The binder covered a surface of Activator of Hsp90 ATPase homolog 1-like protein made mostly of loops, where aromatic and other nonpolar side chains lay among charged residues and exposed backbone. All structures and outcomes described here were computed rather than measured.

Target sequence: MGAARALELRAVTVDGLVEVVPYVDGRSLVDVVGRFESARGYSPAGAYGGLVPAFFRYGDAAHQWYGRGRVPAGGRAWVLACDCHEAGCWPFEVAVDADTTTVTWRDLTQPFRPEWDYSALGPFTFDRAQYDDAVRAVAHLFG

Starting design, a helical minibinder of 65 residues: NELIDLAEEYKEAGREHDPEAYRELKRKLKERFTESDFREAFEEVKASGEDPLLAEILLQLILEF

A model of the two together, with the target as the first chain:
Amino acid sequence: MGAARALELRAVTVDGLVEVVPYVDGRSLVDVVGRFESARGYSPAGAYGGLVPAFFRYGDAAHQWYGRGRVPAGGRAWVLACDCHEAGCWPFEVAVDADTTTVTWRDLTQPFRPEWDYSALGPFTFDRAQYDDAVRAVAHLFG
Amino acid sequence: NELIDLAEEYKEAGREHDPEAYRELKRKLKERFTESDFREAFEEVKASGEDPLLAEILLQLILEF
């Protein structure tokens, strides 16, 4: 198993709206995914921003970030939103496998482009306690 | 089914990454139909199993009421 990654969820203000952006090992997930898409010639590439809880009620953070959110169903989560701030317009979706020691994001997907292949980008495996700390830091924005 | 047809246009706006069209179609859907209408359509599309993305979109629309 590869080394566990470090997650940070950063709340930033963009045009008066709070966005929650995942950072993986200090790199914005927006940049990570966008660079991958660009390298593959996918278009549009990097058309994401953070989640905007003011515009979509993702539900309790203890559900959203653990694959038990309101949408999508079935152990998945939207971890990025469209750069237009509409949650469902261009989401980035992962399957979330959480146990007592790790959380893994796998089966990374752009739902509107099922033919786009992200298998070389993931999975991302996080230490569970570190993941819980990251979620706790932004939990007040979700619910 | 008028709701399903309009939801398919909404899905296509997402696939084309056309946020203005996406936003306008969402407005039309929510003006034209009730949450109960969306729940009925969601159950029908989910039961068919043929278009998981459309089912996900309908669930998203339900949650925005």

Binder R15, on helix 1, met target F112, R113 and E115, and the nearby binder loop placed H17 against target P44, A47 and W90. Helix 2 followed the target's C84–C89 loop, while helix 4 lay across target V71, W78 and F112. Each mutant was made from, and compared with, the best design so far, termed the template.

The mutant E56Q/L59N/L63V ranked lower than the starting design. The binder shifted: N59 and V63 now met target F55, Q56 only grazed the surface, and R15 lost its hydrogen bond to the target F112 backbone. New contacts, including a hydrogen bond from binder Y10 to target E86, apparently did not make up for the displacement.

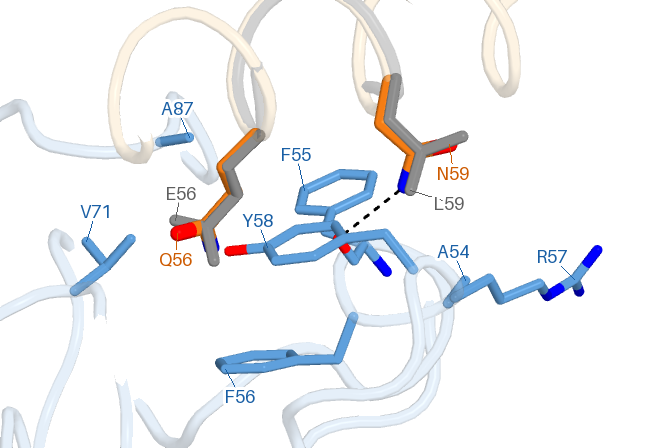
E56Q and L59N near target F55, Y58 and V71, with the old binder laid onto the new pose, old side chains in gray, new ones in orange and target residues in blue. These views use one predicted model apiece and draw its polar contacts as dashes; the description keeps to bonds found in a majority of the models.

E56F/I57V/F65H was strongly disfavored by the calculation. Binder F56 removed a negative charge near target E93 and traded contact with target P72 for W78. The shorter V57 still reached target F112, and position 65 stayed off the interface. Binder R15 stopped resting against target R113, but these modest changes did not clearly explain so large a drop.

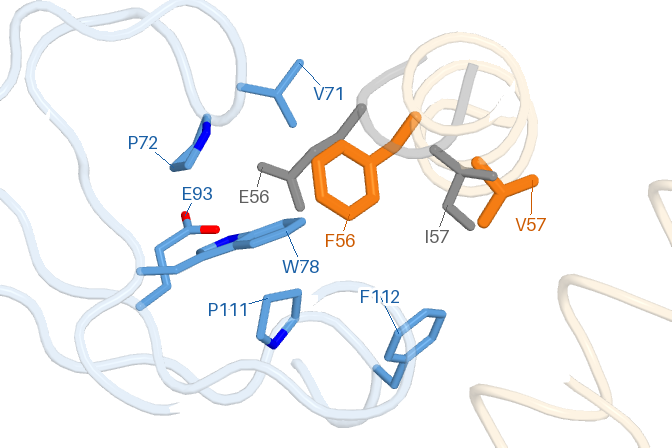
E56F and I57V with target V71, P72, W78, E93 and F112.

G14W/Y22L/E56R also ranked far lower, and the binder could no longer be placed reliably. In the template, G14 lay close to target C89, W90 and F112, where tryptophan may not have fitted. Y22L removed a ring lying on target G88 and C89, and E56R reversed a charge beside target V71 and P72. Any of these could have contributed.

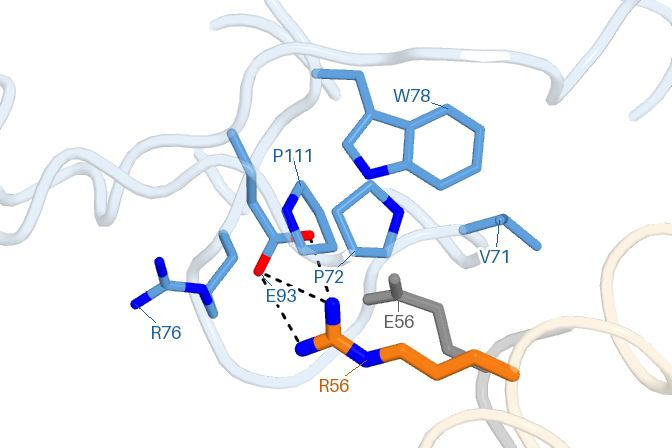
E56R with target V71, P72, R76, W78 and E93.

The single mutation E35K ranked lower. Neither side chain at this helix 3 position made lasting contact with the target, so the interface offered no explanation for the cost of reversing its charge.

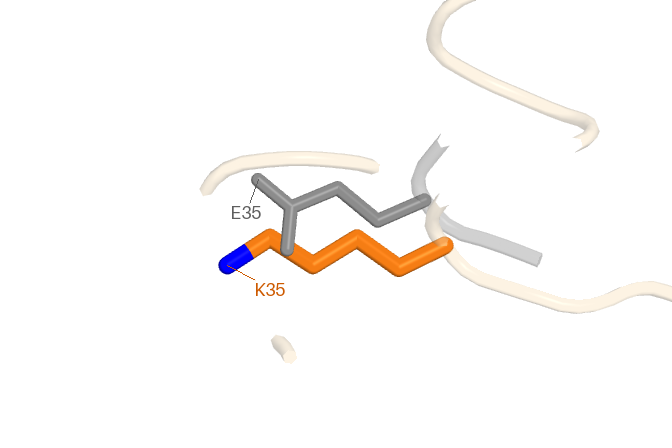
E35K, with no target residue near enough to be drawn.

L63V alone ranked higher and became the template. On helix 4, leucine had touched target R70 and V71. Valine kept both and added target R57 and Y58, suggesting that its compact, branched side chain fitted more closely between these loops. The drop in the first mutant therefore probably involved E56Q, L59N or both.

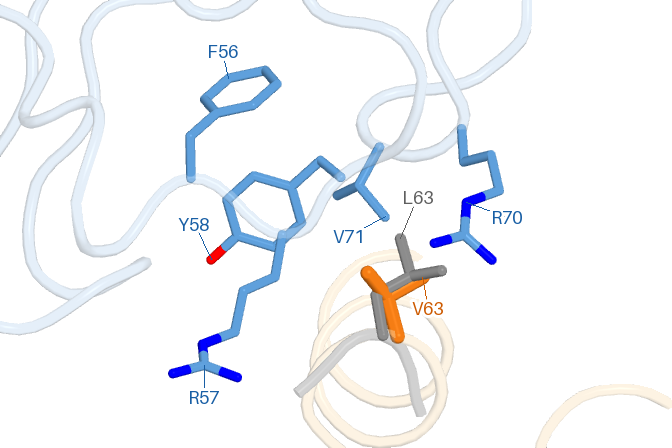
L63V among target R57, Y58, R70 and V71.

On this template, R15H ranked far lower. Histidine still touched target F112, and its backbone still bonded to target R113. However, arginine's hydrogen bond to the F112 backbone and its salt bridge to target E115 were gone. Its reach and positive charge appeared to outweigh any repulsion from R113.

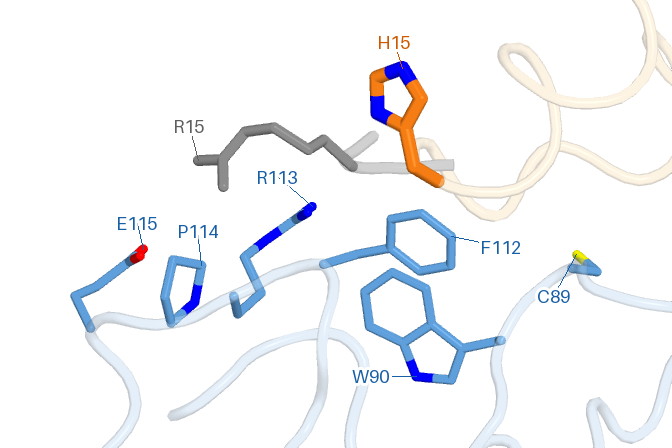
R15H beside target F112, R113 and E115.

The calculation favored Y22F/R39Q/L53T, and all three mutations were carried forward. Binder F22 gave up tyrosine's hydrogen bond to the target G88 backbone but kept its ring against target E86, G88, C89 and F112. T53 preserved leucine's contacts with target P111 and F112 and added a hydrogen bond to the P111 backbone, a suitable partner for a small hydroxyl side chain. Position 39 stayed away from the target, while binder K11 came to rest on F112. The gain could not be assigned to one mutation from this mutant alone.

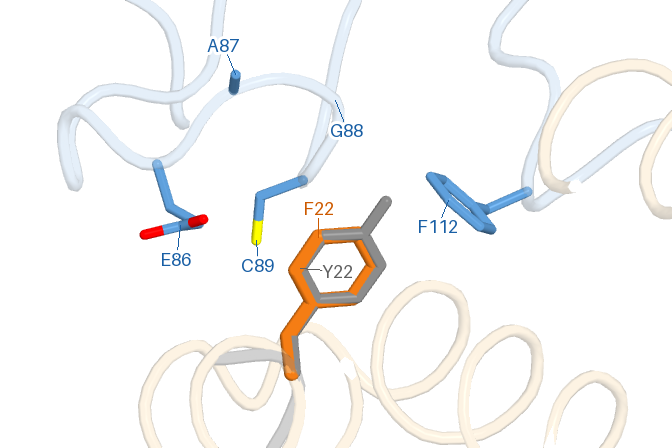
Y22F against target E86, G88, C89 and F112.

K11R/R15L/R23A ranked far below the new template and yielded no dependable model of the complex. Leucine could not reproduce the salt bridge from binder R15 to target E115, nor alanine the bonds from binder R23 to target E86 and the C84 backbone. Losing polar anchors on two helices was a plausible cause, although K11R also altered a side chain that had touched target F112.

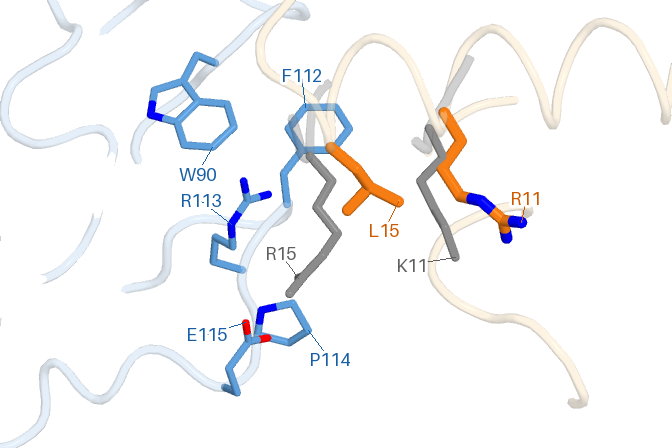
R15L and K11R near target W90, F112, R113 and E115.

R15H, repeated on the current template, was again strongly disfavored. Histidine formed an extra hydrogen bond to target R113 this time, but lost arginine's interactions with target F112 and E115, and binder T53 sat less closely against target P111. Bonding to R113 thus seemed a poor substitute for spanning F112 and E115.

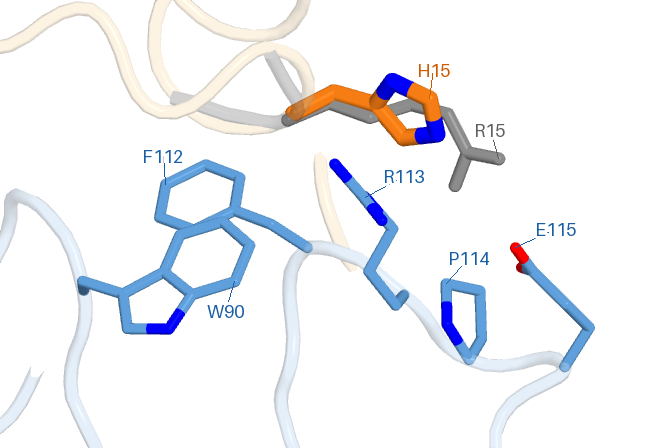
R15H with target W90, F112, R113 and E115.

The helix 4 mutant L59F/Q60L/V63F ranked far lower. Binder F59 reached target A73 as well as V71, but L60 and F63 both lost contact with target Y58, and binder E56 left target W78. Leucine also lacked the amide with which Q60 had bonded to the target A87 backbone. Added hydrophobic bulk apparently could not replace this more specific fit, though the mutations were not tested separately.

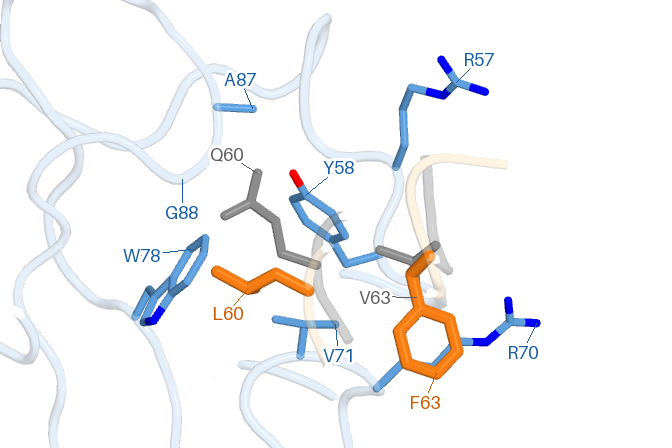
Q60L and V63F with target Y58, V71, W78 and A87.

H17K was disfavored. In the binder loop, lysine kept histidine's contacts with target P44, A47 and W90 and gained a salt bridge to target D83, but no longer touched target C82. This largely nonpolar niche may have suited a compact ring better than a flexible, charged chain.

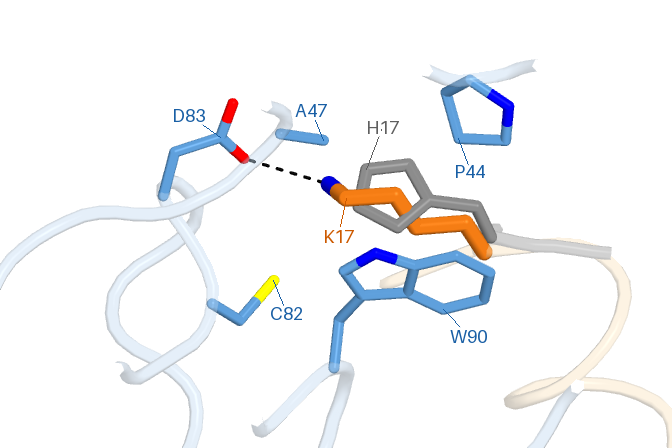
H17K among target P44, A47, C82, D83 and W90.

D37E left the ranking essentially unchanged and was not retained. The helix 3 residue kept its charge and remained outside the interface. Elsewhere, a hydrogen bond appeared between binder E56 and target W78, while one between binder E64 and target Y58 disappeared.

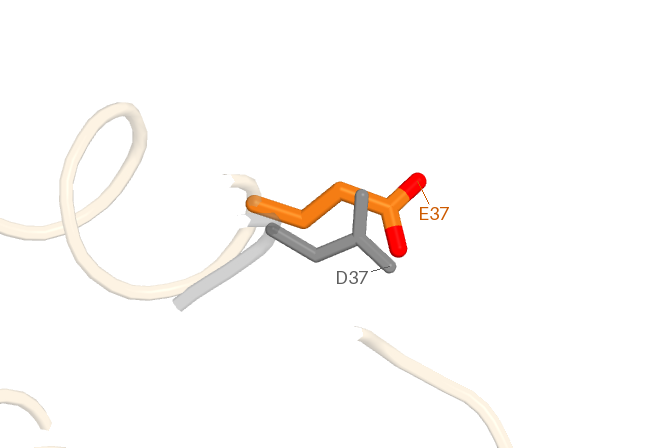
D37E, with no target residue within drawing range.

K26R, on helix 2, ranked lower. Arginine maintained the salt bridge to target E86 but lost lysine's hydrogen bond to the target A87 backbone. Charge alone seemed insufficient here, perhaps because lysine's smaller tip could serve both partners at once.

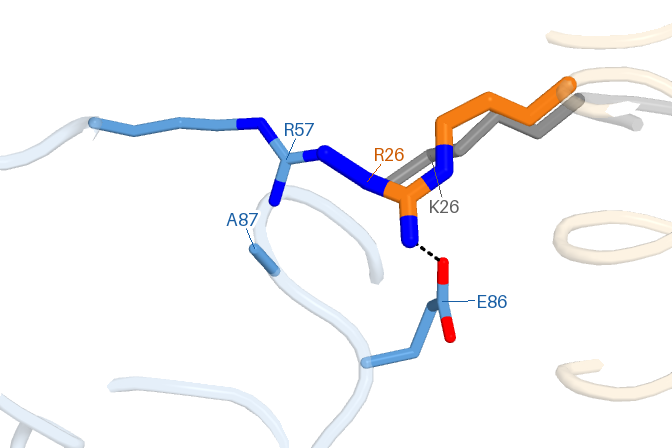
K26R near target R57, E86 and A87.

The reversion F22Y was strongly disfavored by the calculation. Tyrosine hydrogen-bonded to the backbone of target G88 and C89 but lost phenylalanine's contacts with target E86 and F112. Neighboring contacts also suffered: binder R15 and R23 no longer lay against F112 and E86, respectively, and binder K26 lost its bond to target A87. Accommodating the hydroxyl probably disturbed the surrounding fit. This mutant isolated the value of F22 in the template and showed that extra hydrogen bonds need not improve a design.

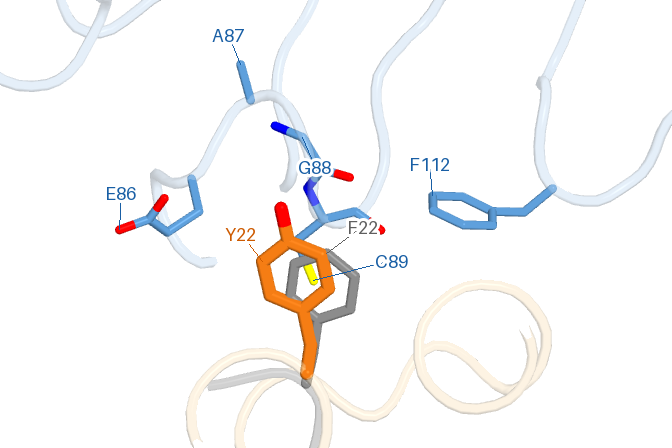
F22Y beside target E86, A87, G88, C89 and F112.

R23K/T53V/I57L ranked about level with the template, which was kept. Binder K23 touched target C84 and E86 without arginine's hydrogen bond or salt bridge, and V53 lost threonine's contacts with target P111. V53 and L57 both still met target F112, although binder K11 no longer did, and binder K26 lay closer against E86. The polar bonds at positions 23 and 53 therefore appeared dispensable, at least in this combination.

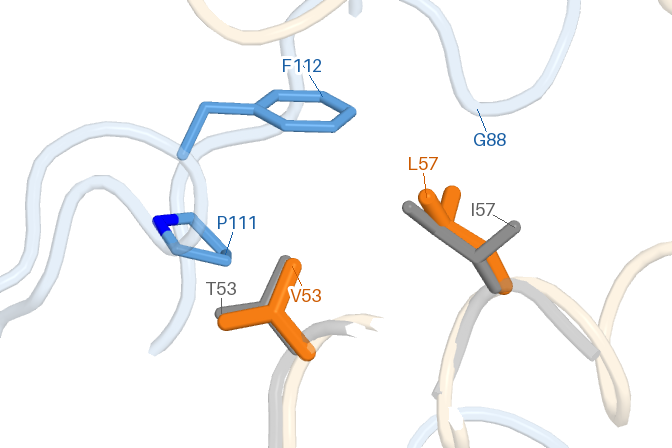
T53V and I57L with target G88, P111 and F112.

With E16P, the design ranked far lower. Binder E16 had only brushed target R113, and proline made no persistent contact. The adjacent binder R15, however, lost its bond to the target F112 backbone, its packing against R113 and its salt bridge to E115. Proline restricts the backbone and lacks an amide hydrogen, so it probably distorted the end of helix 1 that positioned R15.

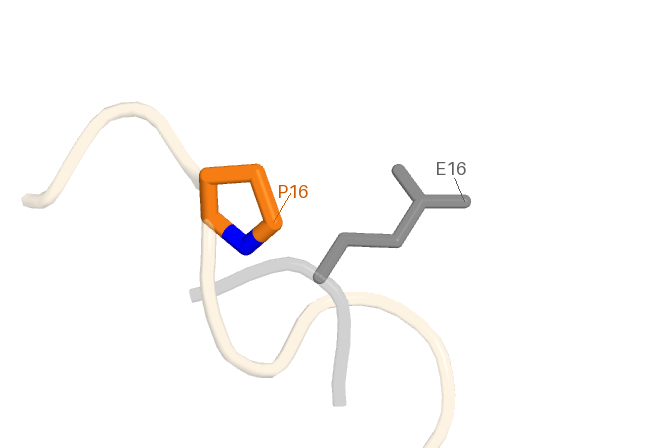
E16P, with the old binder laid onto the new pose and no target residue close enough to show.

The calculation strongly disfavored H17R/E56R/I57A. Binder R17 and R56 formed salt bridges to target D83 and E93, respectively, but R17 lost target C82, as lysine had, and R56 left target P72 and W78 for P111. A57 fell short of target F112, and binder K11, R15 and T53 lost packing along the target's P111–R113 stretch. The new charge pairs seemed unable to offset this loosening, although no mutation could be singled out.

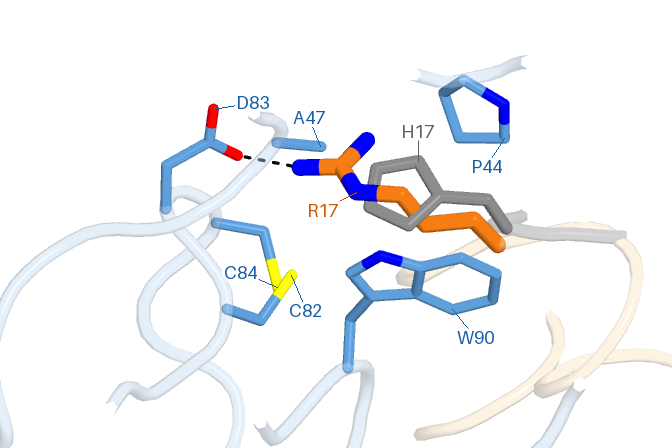
H17R among target P44, A47, C82, D83 and W90.

The best design overall carried Y22F, R39Q, L53T and L63V. It ranked far higher than the starting design, and its interface was predicted with confidence.

Final sequence: NELIDLAEEYKEAGREHDPEAFRELKRKLKERFTESDFQEAFEEVKASGEDPTLAEILLQLIVEF

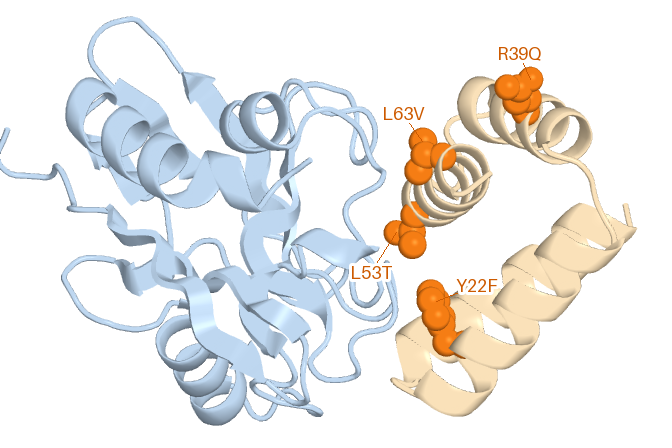
The whole final complex, with the target in pale blue, the binder in pale orange and side chains that differ from the start as orange spheres.

Taken together, the predictions favored a binder that surrounded target F112 with close packing and bonded to the neighboring loops. The clearest preferences were for arginine at binder position 15, reaching the F112 backbone and target E115, and phenylalanine rather than tyrosine at 22, lying between F112 and the target's E86–C89 loop. Histidine was favored at 17, beside target C82 and W90, as were lysine at 26, linking target E86 and A87, and compact valine at 63, against target Y58, R70 and V71. Combined mutants gave less direct support for glutamine at 60, a sizable aliphatic residue at 57 and a basic residue at 23, with threonine or valine acceptable at 53. The predictions argued against proline next to binder R15, added aromatic bulk along helix 4, and new salt bridges or hydrogen bonds gained at the expense of existing packing.